Side-chain chemistry of a minibinder against FTT_0810c

The site on the bacterial nucleoid-associated protein FTT_0810c posed a mixed chemical problem. Methionines, isoleucines and phenylalanines lay across helices and loops, interspersed with glutamines and charged residues, so a binder had to cover greasy surface while accommodating polar neighbours.

Target sequence: MNFDMSKLMQQAQKMQEQMKKAQQERENMEVIGESGAGLVTVTMTGKYDVKSVSIDNSLMSEDKEILEDLIAAAVNSAVKKVEENSTASSDIYKMAKDAGIDLPSGINFPFK

Starting minibinder, with two helices and 73 residues: SREAALEFFRIVFEAIRRRKREIFRRMEEVEEDESLSEEEREERRRQLEEAFLKTVALHDYTRMVYEEWLRSQ

Structure prediction before any mutation:
């Protein structure tokens, strides 16, 4: 066999380091959650850090409870987008496909 | 649930083991195929080595996720 297993394992470790760096970059990526047809927007990172909140001036004259509800909705919208883009199971599925492995579509990772 | 997570990991690890066995079987076939030129043989070796490296990377990542999940339980 022409495999050099020691050399291949060393190369695999370097690939793992590059993938960890790519995962960290995904954690710093930003998503935008919104509510009120865009009148409230929340910018959130893949680590769930809120970078900014933008509120349209038209909402400054609304009842406090309306604004509070729209902010909560925008935050929840951002959280949902982070979850869709950054789960460990989605990383495993992507890596499996890249490695030529077809995982059953009916299995779900039950946690984040 | 804990049971669903364990089943997920079991399925992924078994798929990885099967893929490694498949890659080794295909490499043996490449070495035994006398109809291949040396250039064709080297190209197929390279493709299989790449597939193996991707499979090992998946294995390492999955183990890391699994171990972290165990610590959170």

Every structure and binding effect here came from computational prediction, and none was measured. Substitutions always refer to the binder, and each candidate was built on the running best.

1. Lys54Ala, Leu58Gly and Tyr61Phe together were predicted to be strongly affinity-reducing. In helix 2, Lys54 had touched target Asp98 and Ala99, Leu58 had rested on target Ile92, Met95 and Ala96, and Tyr61 had hydrogen-bonded to target Asp91. No reliable bound structure emerged. Lost packing and a helix-weakening glycine were plausible causes, but could not be separated.

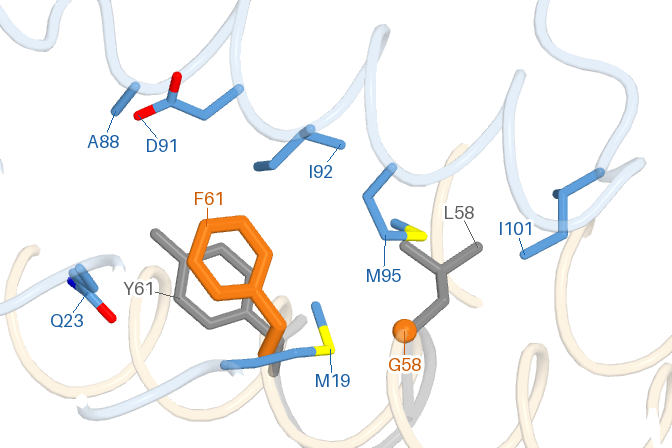
Tyr61Phe and Leu58Gly near target Asp91, Ile92 and Met95, with old side chains gray, new ones orange and target residues blue. Throughout, dashed lines are the polar contacts of just the one model drawn; the discussion ignores those that don't recur across predictions.

2. Phe9Tyr, Lys54Arg and Trp69Met were predicted to be neutral for binding, relative to the running best. Arg54 added a hydrogen bond to the backbone of target Asp98. Position 9 traded target Phe109 and Phe111 for Ile92, and position 69 lost target Phe111. Gains and losses may have cancelled, and the starting design stayed.

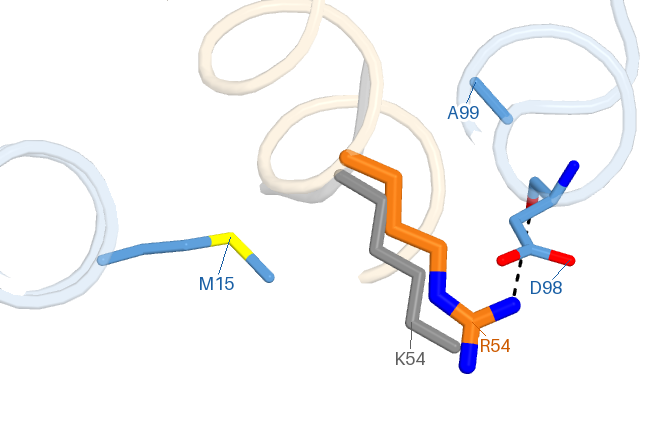
Lys54Arg beside target Asp98 and Ala99.

3. After Val65Ala, the predicted affinity was about the same. The helix 2 valine had leaned on target Ala88 and Phe109, whereas alanine only grazed target Ala88 and Ile92. Binder Thr62 picked up target Ile92, perhaps compensating. The substitution was set aside.

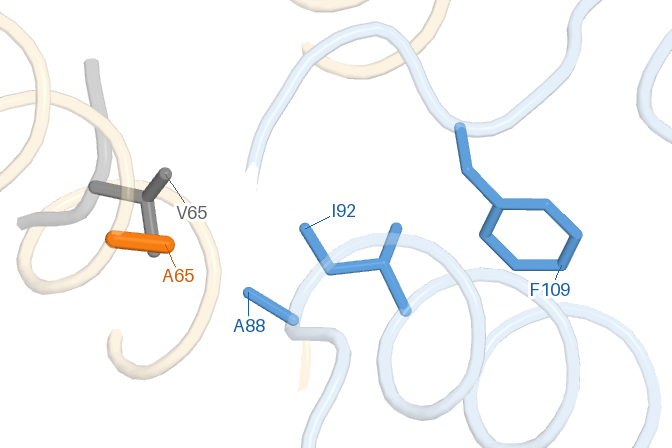
Val65Ala with target Ala88, Ile92 and Phe109.

4. The expected effect of Met64Phe was that binding got neither stronger nor weaker. The helix 2 methionine had brushed target Gln23, and the ring lay against target Lys20 instead. Binder Ala4 and Phe9 lost target Pro110 and Phe111 respectively. The running best was unchanged.

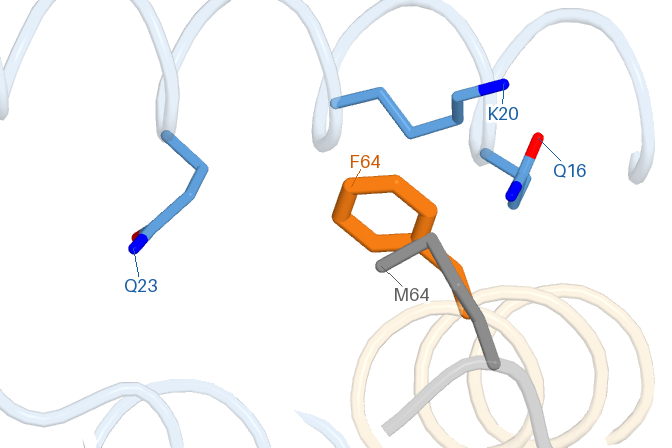
Met64Phe near target Gln16, Lys20 and Gln23.

5. With Tyr61Lys, the binder was predicted to grip the target better. Tyrosine had hydrogen-bonded to target Asp91; lysine formed a salt bridge there and still lay against target Met95. The charge pairing presumably outweighed any repulsion from nearby target Arg26. This candidate became the running best.

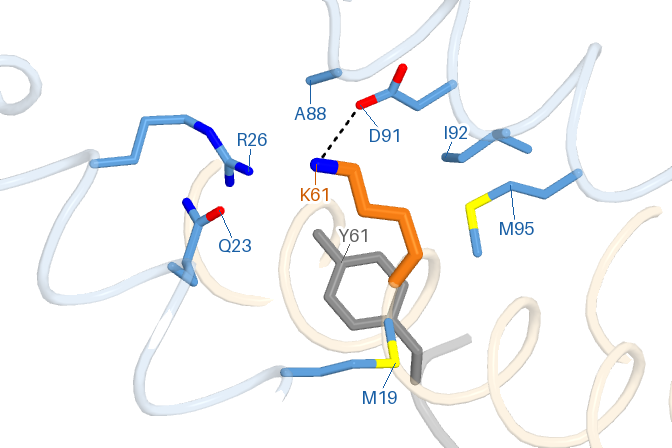
Tyr61Lys among target Arg26, Asp91 and Met95.

6. Phe8Trp was computed to be affinity-neutral. This helix 1 position kept target Ile92, Ile107, Phe109 and Pro110, and the indole added packing and a hydrogen bond with target Tyr93. That bond may only have repaid the cost of taking a polar group out of water. Phe8 stayed.

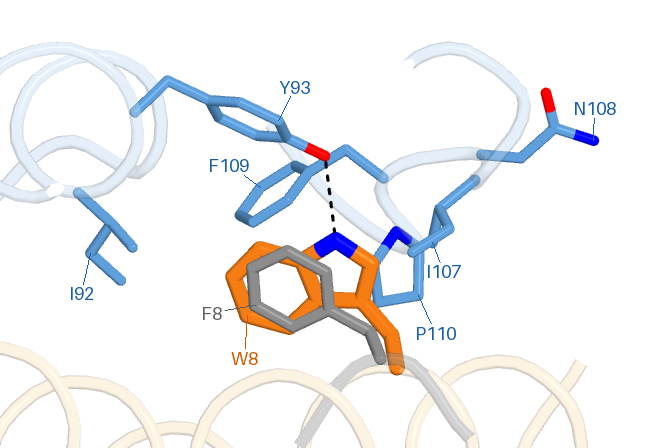
Phe8Trp with target Ile92, Tyr93, Ile107 and Phe109.

7. Arg21Glu was expected to be neutral for binding the target. Neither side chain made a lasting target contact from this spot on helix 1, which probably explained why even a charge reversal mattered so little. It was not kept.

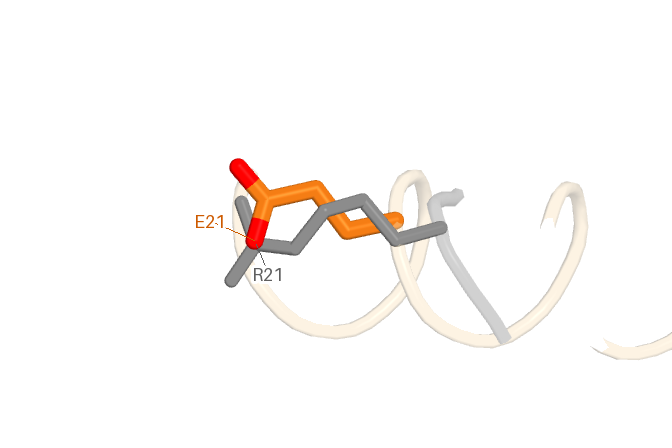
Arg21Glu, with no target residue near enough to draw.

8. After Glu31Asp, the modelled affinity was essentially unchanged. The helix 1 glutamate had touched target Phe3, and the shorter aspartate touched both target Asn2 and Phe3. Charge and location were similar, and Glu31 remained.

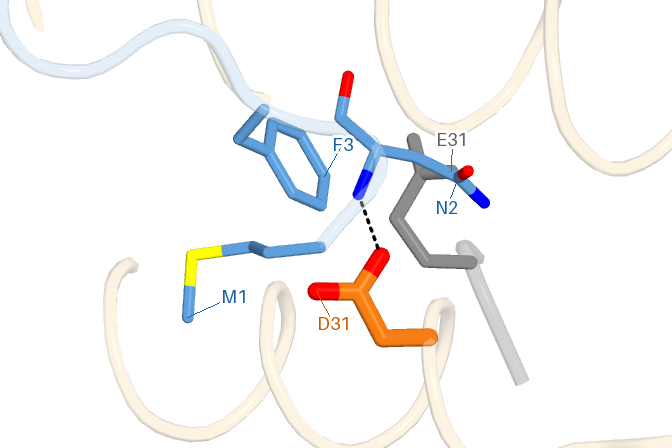
Glu31Asp beside target Met1, Asn2 and Phe3.

9. Asp60Phe was predicted to give stronger binding. This helix 2 position gave up a hydrogen bond to target Gln16, kept its packing against target Gln16 and Met19, and reached target Lys20. An uncharged residue probably suited the methionine surface better than a carboxylate, which is costly to bury. The running best now carried Phe60 and Lys61.

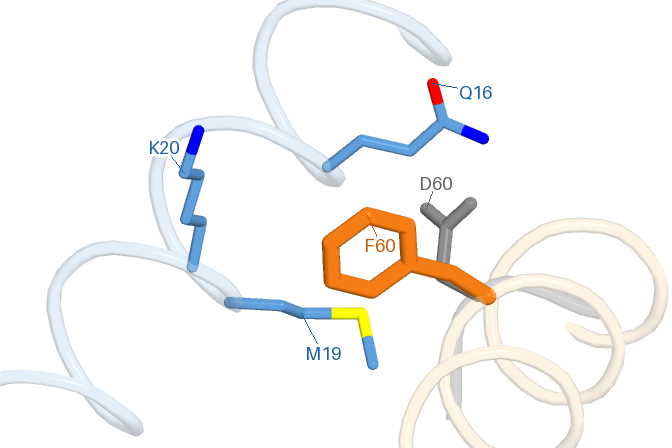
Asp60Phe with target Gln16, Met19 and Lys20.

10. With Phe60Thr, Met64Phe and Val65Ala, the binder was expected to grip the target better. Thr60 restored the hydrogen bond to target Gln16 without a charge, while Phe64 covered target Met19, Lys20 and Gln23, where methionine had met only the last. Position 65 exchanged target Ala88, Ile92 and Phe109 for Thr87. Binder Glu68 gained a hydrogen bond to target Gln23, although binder Lys61 lost its salt bridge. Met64Phe and Val65Ala had each been neutral in the starting design, but that different background left the credit unresolved. All three were carried forward.

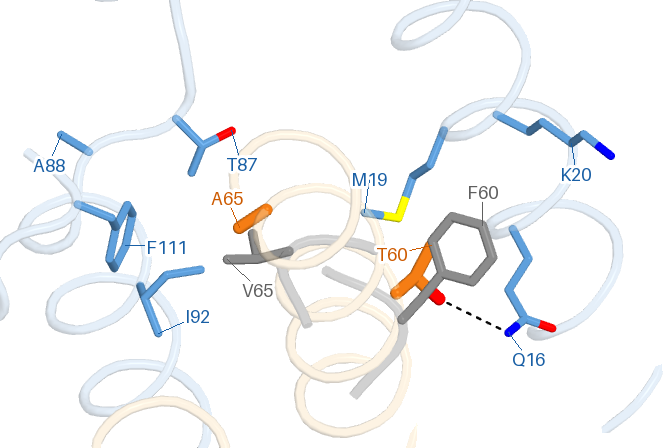
Phe60Thr and Val65Ala near target Gln16, Met19, Thr87 and Ile92.

11. Phe8Met, Phe9Tyr and Phe24Ile were predicted to be affinity-reducing. Binder Phe8 had nestled among target Ser89, Ile92, Tyr93, Phe109 and Phe111, but methionine reached only target Ile107. Position 9 moved from target Phe111 to Pro110, and position 24 let go of target Met5 and Met9. Thinner hydrophobic packing along helix 1 was the probable cause, and the set was dropped.

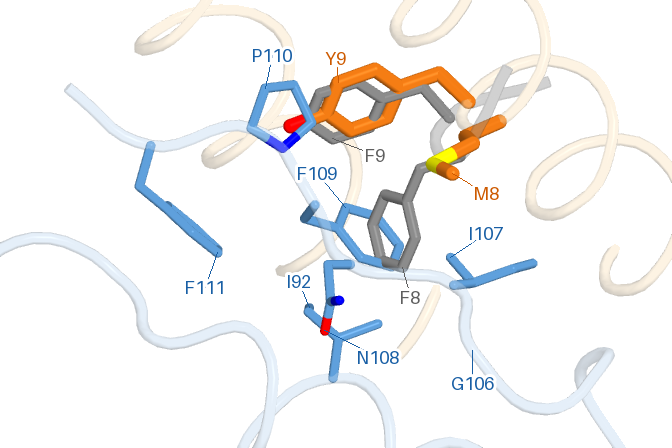
Phe8Met and Phe9Tyr beside target Ile107, Phe109, Pro110 and Phe111.

12. Ile11Arg, Lys61Phe and Ala65Val were predicted to be very detrimental relative to the running best. Position 11 shifted from target Pro104 to Ile107, Phe61 added target Asp91, and Val65 added target Ile92 and Phe111. Binder Arg45 and Arg71 lost target Asn2 and Tyr48 respectively. Putting a charge against a greasy loop may have hurt, but the contacts did not clearly explain so large a drop. None was kept.

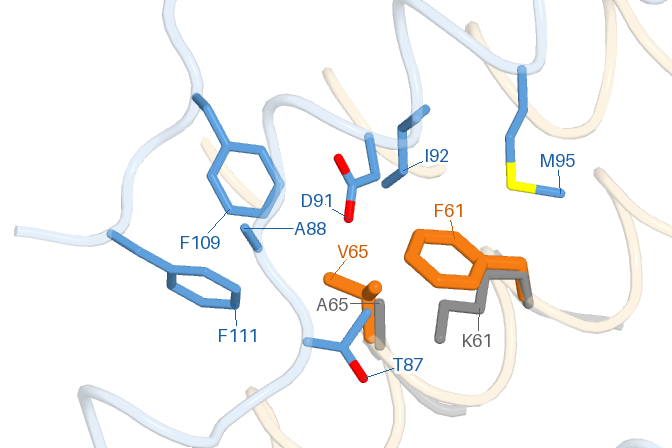
Lys61Phe and Ala65Val with target Thr87, Asp91, Ile92 and Phe111.

13. After Ile16Val, Met27Val and Lys54Thr, the computed affinity was about the same. In helix 1, Val16 still skimmed target Ile101 and Val27 still met target Phe3. Thr54 kept target Ala99 but lost a salt bridge to target Asp98, suggesting that this pair was dispensable. The running best stood.

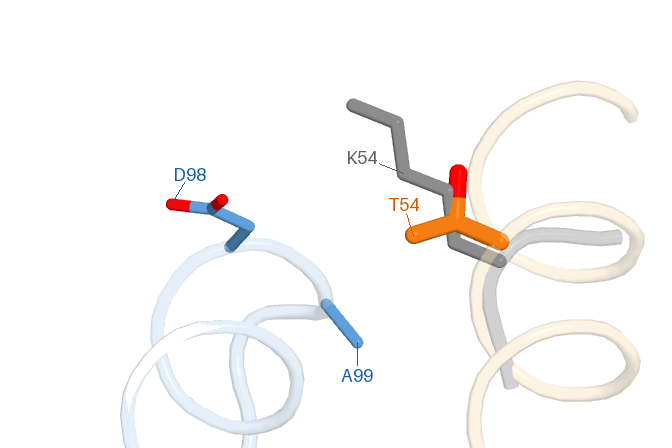
Lys54Thr beside target Asp98 and Ala99.

14. The expected effect of Glu34Pro was neither stronger nor weaker binding. The position lay in the binder's connecting loop, without a persistent target contact before or after, and loops often accept proline more readily than helices do. It was not adopted.

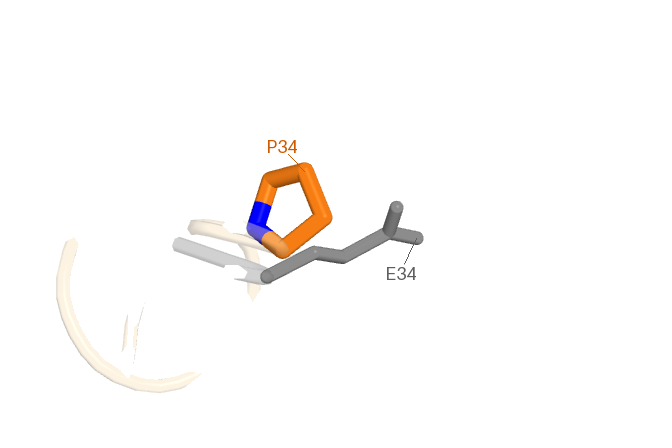
Glu34Pro, with no target residue within drawing range.

15. With Arg19Leu, Leu53Lys and Lys54Ala, the binder was predicted to grip the target far worse. Arg19 in helix 1 had hydrogen-bonded to the backbone of target Ala99, Leu53 in helix 2 had sat against target Leu8, Gln11 and Ala12, and Lys54 had paired with target Asp98. No dependable complex was obtained, and the set was discarded. Lost polar anchors or a charge in a largely nonpolar patch could have been responsible.

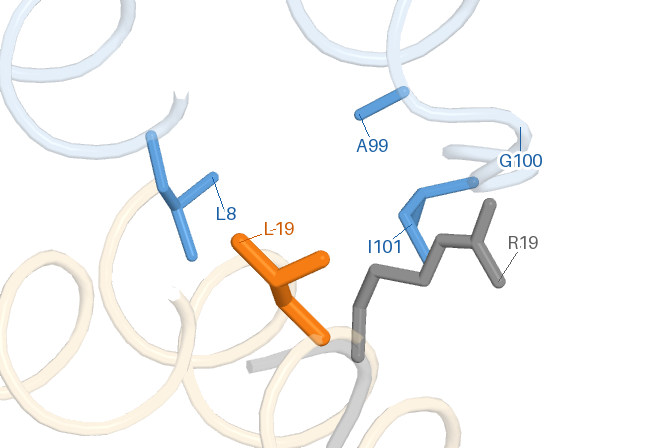
Arg19Leu near target Ala99, Gly100 and Ile101.

16. Leu58Val was computed to be affinity-reducing. Valine retained target Met95 and Ala96 and added target Ile101, but binder Phe8, Ala65 and Glu68 lost target Ile92, Thr87 and Ser86 respectively. The shorter, beta-branched residue, less comfortable in a helix, may have altered how the binder sat. Leu58 stayed.

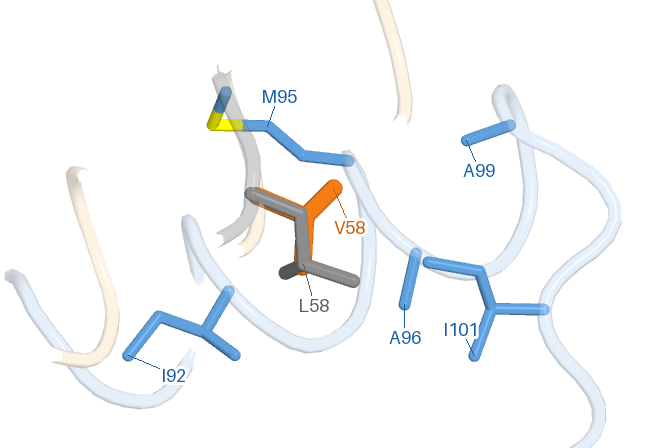
Leu58Val among target Met95, Ala96 and Ile101.

17. Glu68His was predicted to be detrimental to binding the target. Near the end of helix 2, glutamate had formed a salt bridge with target Arg26 and hydrogen bonds with target Gln23 and Thr87. Histidine kept target Ser86 and hydrogen-bonded to target Tyr48, but apparently could not replace the carboxylate's network. Glu68 was retained.

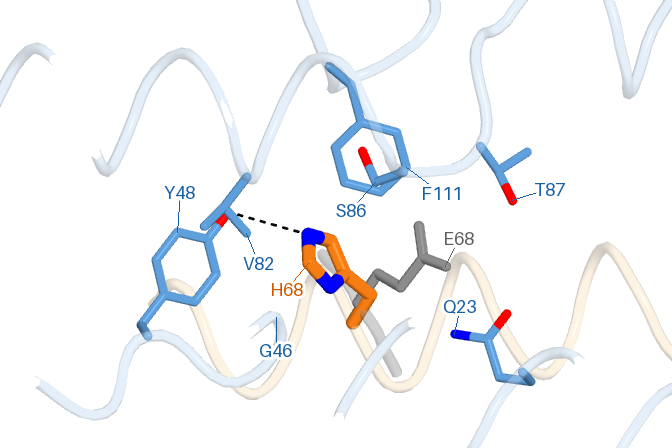
Glu68His with target Gln23, Tyr48, Ser86 and Thr87.

The best design overall was candidate 10, which differed from the start by Asp60Thr, Tyr61Lys, Met64Phe and Val65Ala. It was predicted to bind far better than the start, with a confidently modelled interface.

Final sequence: SREAALEFFRIVFEAIRRRKREIFRRMEEVEEDESLSEEEREERRRQLEEAFLKTVALHTKTRFAYEEWLRSQ

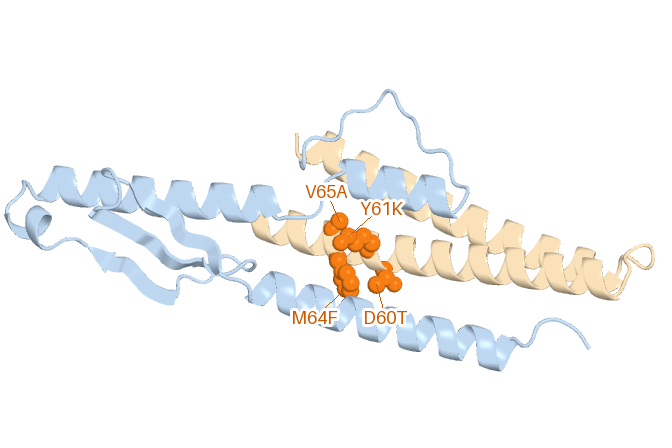
The whole final complex, with the target pale blue, the binder pale orange and side chains that differ from the start as orange spheres.

The predictions favored a broad hydrophobic face with polar anchors. On helix 1, that meant Phe8 and Phe9 against the target's Ile92 and Phe109 to Phe111 region, and Phe24 against target Met5 and Met9, although the cost of replacing them was seen only jointly. Position 8 also accepted tryptophan. On helix 2, they favored leucine at 58, an uncharged residue at 60 beside target Met19, lysine over tyrosine at 61, and glutamate at 68 facing target Arg26. Thr60, Phe64 and Ala65 were favored as a group.

The single substitutions to avoid, by these predictions, were Leu58Val and Glu68His. The largest losses came from combinations that put charges at hydrophobic binder positions 11 or 53, or glycine at 58. Those sets also removed Arg19, Lys54 or the polar group at 61, so individual blame remained uncertain. Binder positions 21, 31 and 34 tolerated the changes tried, while the predicted gains came from positions 60 to 65, where side chains had to suit both the target's methionines and their polar neighbours.